# Shaping a nanobody to the helices of a hemerythrin-like protein

The target is a hemerythrin-like domain-containing protein: MNIFEALRESHDRQRGYADALIKTSGDSAEREQAYKQLKDELQAHETAEERHFYIPLMAHDNGVDLSRHAISEHHEMDEMMEELDETEMSSTAWLATAKKLSEKVHHHLKEEEQKFFQMAGKLLDDKQKESLAGEYVKEYKEQLAEG

The starting binder is a nanobody, numbered sequentially rather than by an antibody scheme: EVQLVESGGGLVQAGGSLRLSCAASGFSYIPRDMDWYRQAPGKQRVVVASINRFGRTTYSNSVKGRFTISRDNAKNTVYLQMNSLKPEDTAVYYCAALGLDRETGLFGEYWGQGTQVTVSS

The predicted pose of the binder on its target:
Amino acid sequence: MNIFEALRESHDRQRGYADALIKTSGDSAEREQAYKQLKDELQAHETAEERHFYIPLMAHDNGVDLSRHAISEHHEMDEMMEELDETEMSSTAWLATAKKLSEKVHHHLKEEEQKFFQMAGKLLDDKQKESLAGEYVKEYKEQLAEG
Amino acid sequence: EVQLVESGGGLVQAGGSLRLSCAASGFSYIPRDMDWYRQAPGKQRVVVASINRFGRTTYSNSVKGRFTISRDNAKNTVYLQMNSLKPEDTAVYYCAALGLDRETGLFGEYWGQGTQVTVSS
Repeated sequence: MNIFEALRESHDRQRGYADALIKTSGDSAEREQAYKQLKDELQAHETAEERHFYIPLMAHDNGVDLSRHAISEHHEMDEMMEELDETEMSSTAWLATAKKLSEKVHHHLKEEEQKFFQMAGKLLDDKQKESLAGEYVKEYKEQLAEG
Repeated sequence: EVQLVESGGGLVQAGGSLRLSCAASGFSYIPRDMDWYRQAPGKQRVVVASINRFGRTTYSNSVKGRFTISRDNAKNTVYLQMNSLKPEDTAVYYCAALGLDRETGLFGEYWGQGTQVTVSS
């Protein structure tokens, strides 16, 4: 399993969780669980991806800008999650922010899979792709268990 | 400009404790990651402990259970509580942070100067 396959597994979960979230209503058990699933997945994935994919890419001149852009989008998603954490879950404002987060998640994942992974694939050799996958998966599991 | 300033190093007997601090300044927002690395004489610099902006931590196997990383976002400071110290923990300890320099706009990994920790038997 290489790093791109490992990252896509998390991306598939994120899309599913984001889609499920915006279909919920009120301060329901379904909404609470959907948000917890998305938040836990995003935080674990972002940390592991930044440490074991984007930081290594910054060692290449051509990897710096794509990494900076992707991490800035992680920051934007984090601010939306902070907003959700401080907003009454049953409010119309909560759902509005949740929809913006879902849109950002889908945009971010599409950009990574269609653009950044292609660029990164030219910078990493096959041995690096395999070793980074192992490090990403280990980190992701540790971050998810802590959450 | 970004500055990371470590403090709290010194000489301690085996089994003792030390608390390292790293004060960060000059970032546009709180760093995505803050880390402690160490470099023993003649060895490569290696990560010891990490903490992300959410407060989630990761430790190397060699220090797990003995070291605790924490951060105070209001002070933009990261700490490393080191307990049950061993001579093998002797190293220069470096603070590192992943973030955006407010003045230059350069995103990347930033490093402090390091602080010496010496554990005598």

The site is mostly helical. It combines the target's acidic Glu46, Glu50, Asp78 and Glu82 with nonpolar Ile55, Met58 and Ile71 and basic Arg51 and Arg68. All structures and outcomes here are computed, not measured in an assay.

## 1. Positions 29 and 56

The first variant has phenylalanine in place of Tyr29 in CDR1 and asparagine in place of Arg56 in CDR2. Tyr29 rests on target His75, while Arg56 pairs with target Asp40, hydrogen-bonds to Gln43 and touches Glu146.

Predicted affinity stands far above that of the starting design, and both changes are kept. Phe29 spreads over target Ile71, Ser72 and His75, while Asn56 retains only Glu146. A less polar ring may suit that surface, but neither change is tested alone.

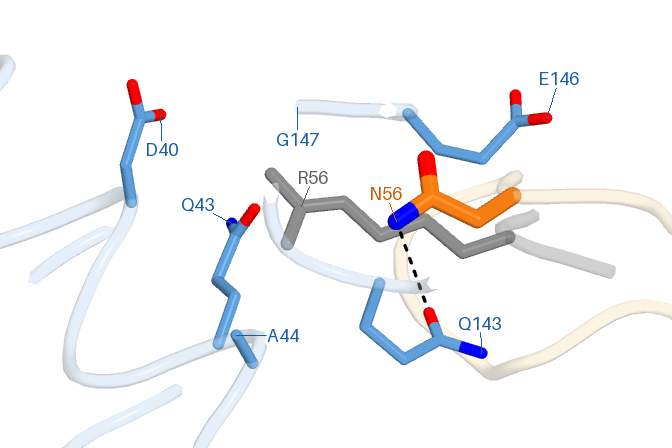
Asparagine (orange) in place of Arg56 (gray), with target residues including Asp40, Gln43 and Glu146 in blue. Here and below, any dashes link polar atoms that lie close in one sampled model; some don't hold up in repeat predictions, and the text doesn't count them.

## 2. Position 100

Aspartate goes in place of Leu100, a CDR3 residue lying against target Arg68.

The change is predicted to be strongly unfavorable for binding. No reliable pose emerges, despite the prospect of a charge pair. Leucine may supply nonpolar contact that a carboxylate cannot.

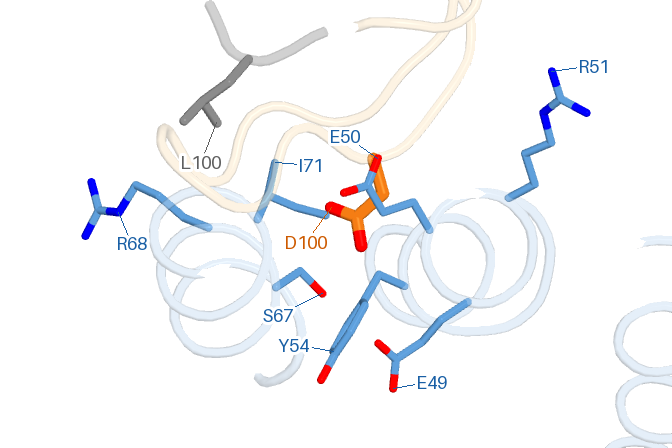
Aspartate in place of Leu100, overlaid on the earlier pose near target Arg68 and Ile71.

## 3. Positions 29, 33 and 54

This variant has leucine in place of Phe29, isoleucine in place of Asp33 (CDR1) and serine in place of Phe54 (CDR2). Phe29 covers the target's His75 patch, Asp33 pairs with its Arg51, and Phe54 lies on its Gln43 and Asp78.

Per the model, the combination probably lowers affinity sharply. The binder's placement is uncertain, and the loss could reflect the missing rings, the missing charge or both.

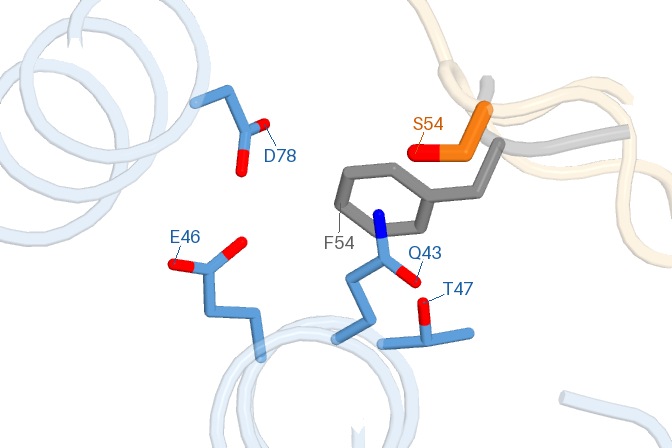
Serine in place of Phe54, with target Gln43 and Asp78.

## 4. Position 29

Leucine in place of Phe29 now comes alone, removing the ring that meets target Ile71, Ser72 and His75.

Introducing it is expected to lower binding greatly. Leu29 finds no lasting contact, suggesting that hydrophobicity is insufficient without the reach or flat face of a ring.

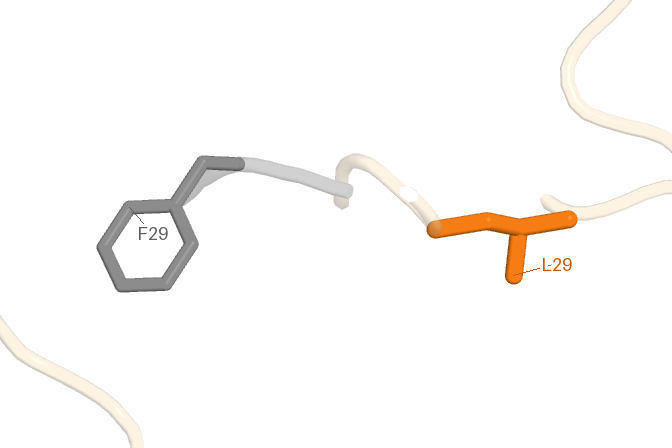
Leucine in place of Phe29, with the earlier binder overlaid on the new pose and no target residue close enough to draw.

## 5. Position 33

Isoleucine in place of Asp33 also comes alone, removing a salt bridge to target Arg51.

Computed affinity stands far below that of the best design so far. Ile33 touches target Thr47 and Arg51, while binder Asn56 leaves target Glu146. Aliphatic packing may be poor compensation in this polar spot.

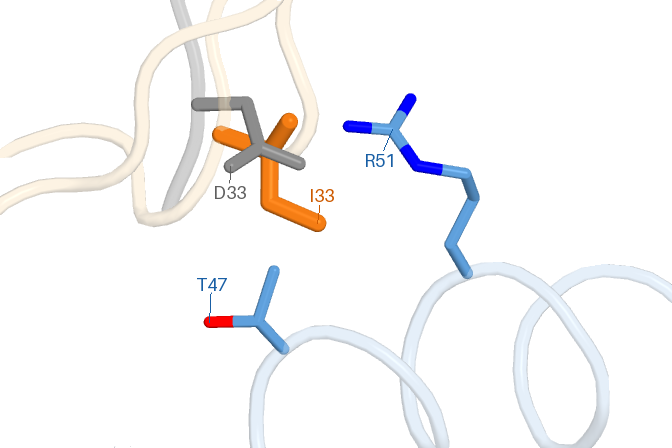
Isoleucine in place of Asp33, beside target Thr47 and Arg51.

## 6. Positions 53, 100 and 107

The binder takes lysine in place of Arg53 (CDR2), glutamate in place of Leu100 and tyrosine in place of Phe107 (CDR3). Arg53 bridges target Glu46, Glu50 and Asp78; Leu100 meets target Arg68; Phe107 covers target Glu50, Ile55, Met58 and Ile71.

The set is modelled as highly unfavorable for binding, with no dependable pose. Added polarity at the nonpolar patch is one possible cause.

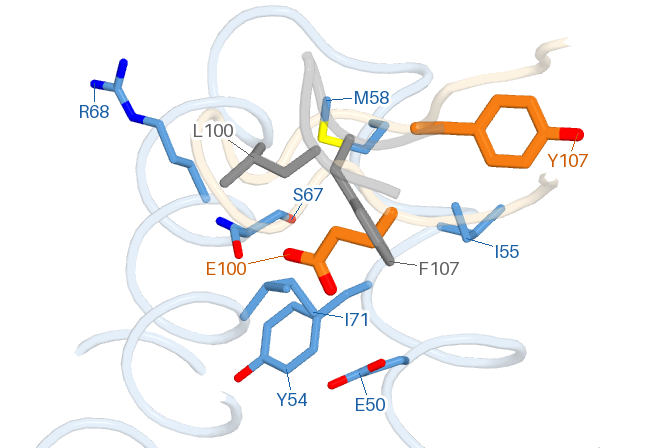
Tyrosine in place of Phe107 and glutamate in place of Leu100, overlaid on the earlier pose near target Met58, Arg68 and Ile71.

## 7. Positions 54, 100 and 108

Here tyrosine stands in place of Phe54, valine in place of Leu100 and proline in place of Gly108 (CDR3). On the target, Phe54 contacts Gln43 and Asp78, Leu100 contacts Arg68, and Gly108 grazes Ile55.

According to the model, these changes probably cut affinity steeply. Proline could strain the loop, but without a settled pose the cause stays open.

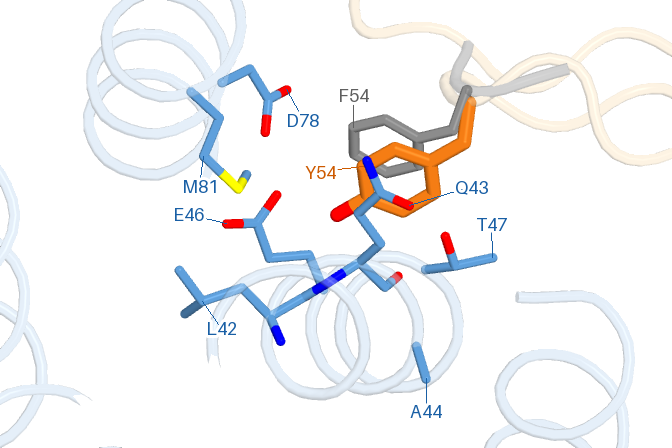
Tyrosine in place of Phe54, overlaid on the earlier pose near target Gln43, Asp78 and Met81.

## 8. Positions 53, 56 and 106

This variant puts tyrosine in place of Arg53, histidine in place of Asn56 and phenylalanine in place of Leu106 (CDR3). The old residues meet the target's acidic cluster, Glu146 and Met58, respectively.

Introducing them is predicted to weaken binding severely. No clear arrangement results, though losing a positive charge beside the acids is a plausible cost.

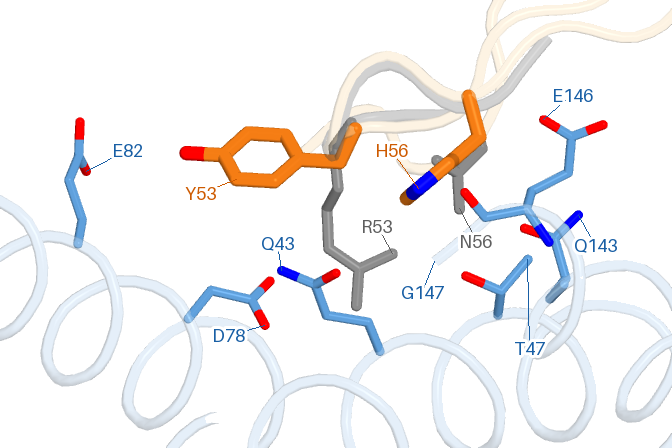
Tyrosine in place of Arg53 and histidine in place of Asn56, overlaid on the earlier pose near target Asp78, Glu82 and Glu146.

## 9. Position 108

Leucine goes in place of Gly108, which only brushes target Ile55.

Modelled affinity falls far below that of the best design so far, and the pose is unresolved. The loop may need glycine's small size or backbone freedom, which would also fit the proline variant.

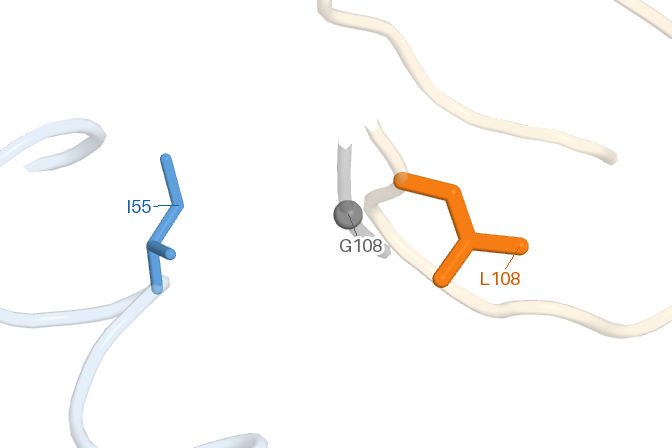
Leucine in place of Gly108, with target Ile55.

## 10. Positions 33 and 100

Leucine in place of Asp33 accompanies isoleucine in place of Leu100. The old residues engage target Arg51 and Arg68, respectively.

The pair is computed to be very unfavorable for binding. Leu33 touches target Arg51 without a salt bridge, and Ile100 shifts to target Ile71 and His75. Binder Arg53 loses target Glu46 and Glu50, although binder Arg32 picks up Glu46. Either change could drive this rearrangement.

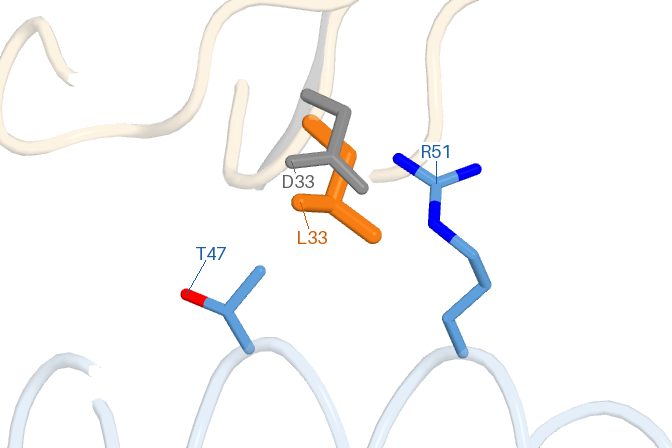
Leucine in place of Asp33, beside target Thr47 and Arg51.

## 11. Positions 105, 106 and 107

CDR3 receives tryptophan in place of both Gly105 and Leu106, and histidine in place of Phe107. Gly105 skims target Arg68, while the others lie on the nonpolar patch around target Met58.

Per the model, affinity probably drops a long way. No trustworthy pose is found; crowding or loss of the phenyl ring might be responsible.

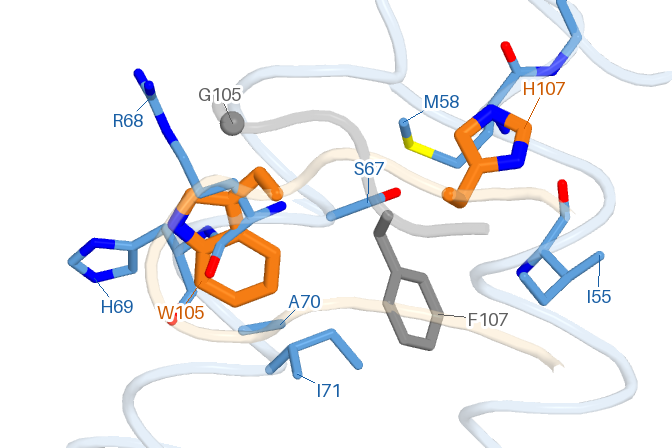
Histidine in place of Phe107 and tryptophan in place of Gly105, overlaid on the earlier pose near target Met58, Arg68 and Ile71.

## 12. Position 33

Threonine goes in place of Asp33, the partner of target Arg51.

Introducing it is expected to raise binding, and this variant becomes the best design so far. Thr33 only grazes target Thr47 and Arg51. Binder Arg32 gains target Glu46 and His74, while binder Arg53 trades target Glu46 and Glu50 for Glu82. The salt bridge at 33 is thus dispensable. Threonine may sit more comfortably here than the larger, nonpolar isoleucine.

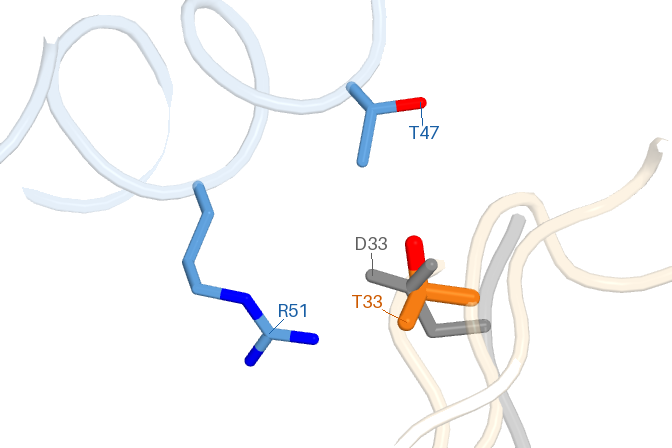
Threonine in place of Asp33, beside target Thr47 and Arg51.

## 13. Positions 33, 56 and 109

This variant has phenylalanine in place of Thr33, lysine in place of Asn56 and leucine in place of Glu109 (CDR3). On the target, Thr33 brushes Thr47 and Arg51, Asn56 touches Glu146, and Glu109 pairs with Arg51.

Predicted affinity stands above that of the best design so far, and all three changes are kept. Phe33 lies against target Arg51 and Ile55, and Leu109 joins it on Ile55. Lys56 meets target Gln143 and hydrogen-bonds to the backbone of Ala145. A cation–π interaction and better burial of Ile55 may contribute, but the credit cannot be divided.

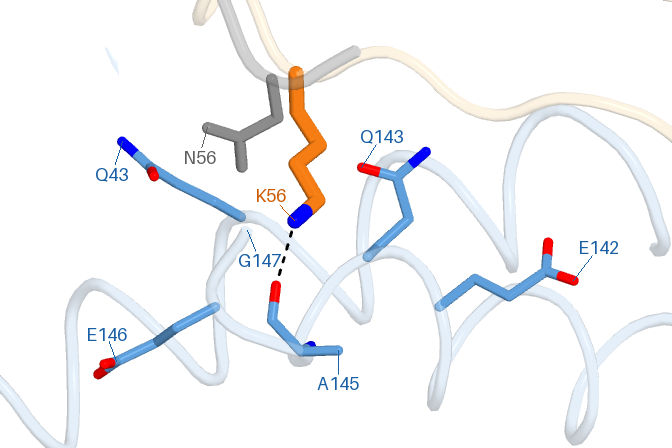
Lysine in place of Asn56, with target Gln143, Ala145 and Glu146.

## 14. Positions 33 and 98

Leucine in place of Phe33 comes with isoleucine in place of Leu98 (CDR3). Phe33 covers target Arg51 and Ile55, and Leu98 contacts target Glu50 and Ile71.

The pair is predicted to be unfavorable for binding. Leu33 now meets target Glu50 and Arg51, and Ile98 meets target Ile55 and Ile71. Losing the ring beside Arg51 may matter, as may the altered branching at 98.

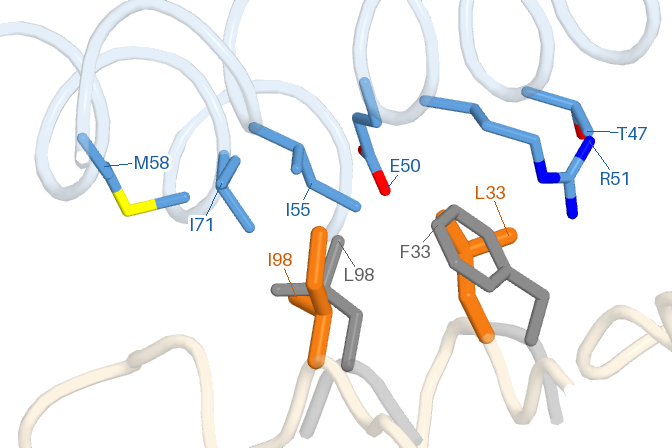
Leucine in place of Phe33 and isoleucine in place of Leu98, with target Glu50, Arg51, Ile55 and Ile71.

## 15. Positions 29 and 54

The binder takes glutamate in place of Phe29, which rests on target His75, and methionine in place of Phe54, which contacts target Gln43 and Asp78.

In the model, these changes probably lower affinity. Glu29 hydrogen-bonds to His75 but sits near target Glu79. Met54 keeps only Gln43, and binder Arg53 loses its bridge to target Asp78. Charge repulsion and reduced packing are both plausible causes.

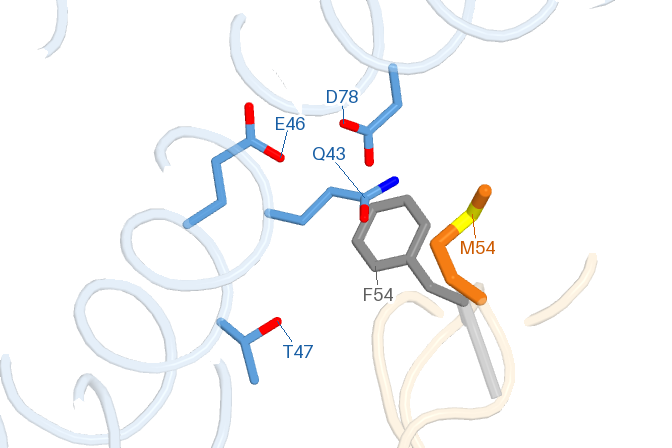
Methionine in place of Phe54, with target Gln43 and Asp78.

## What the target wants

Variant 13 is the best overall, with predicted binding far above the start. It carries Phe29, Phe33, Lys56 and Leu109: EVQLVESGGGLVQAGGSLRLSCAASGFSFIPRFMDWYRQAPGKQRVVVASINRFGKTTYSNSVKGRFTISRDNAKNTVYLQMNSLKPEDTAVYYCAALGLDRETGLFGLYWGQGTQVTVSS

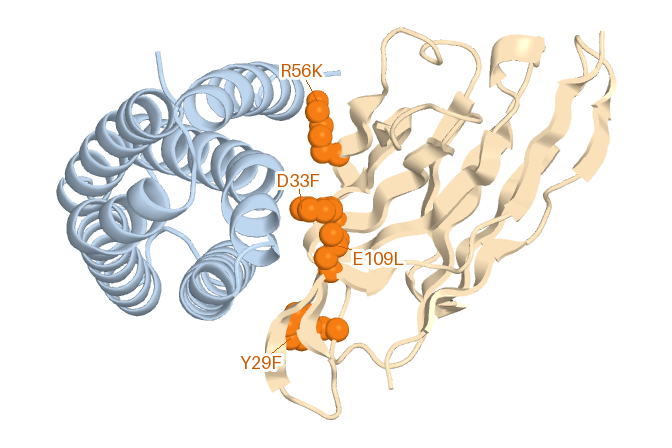
The final complex, with the target pale blue, the binder pale orange and side chains that differ from the start as orange spheres.

The predictions favor a binder with arginines at 32 and 53 facing the target's acids, and aromatic rings at 29, 33 and 54 against target His75, Arg51 and Gln43, respectively. Nonpolar binder residues at 98, 106, 107 and 109 cover target Ile55, Arg68 and Ile71. Polar contacts complete the interface: binder Asp35 and Ser50 hold target Arg51, Asn52 bonds to target Thr47 and Gln143, and Lys56 reaches the target's backbone.

They disfavor leucine at 29, isoleucine at 33, aspartate at 100 and leucine in place of Gly108, each tested alone. With less certainty, because the changes come in groups, they also argue against acid at 29, leucine at 33, and replacing Arg53, Phe54 or Phe107.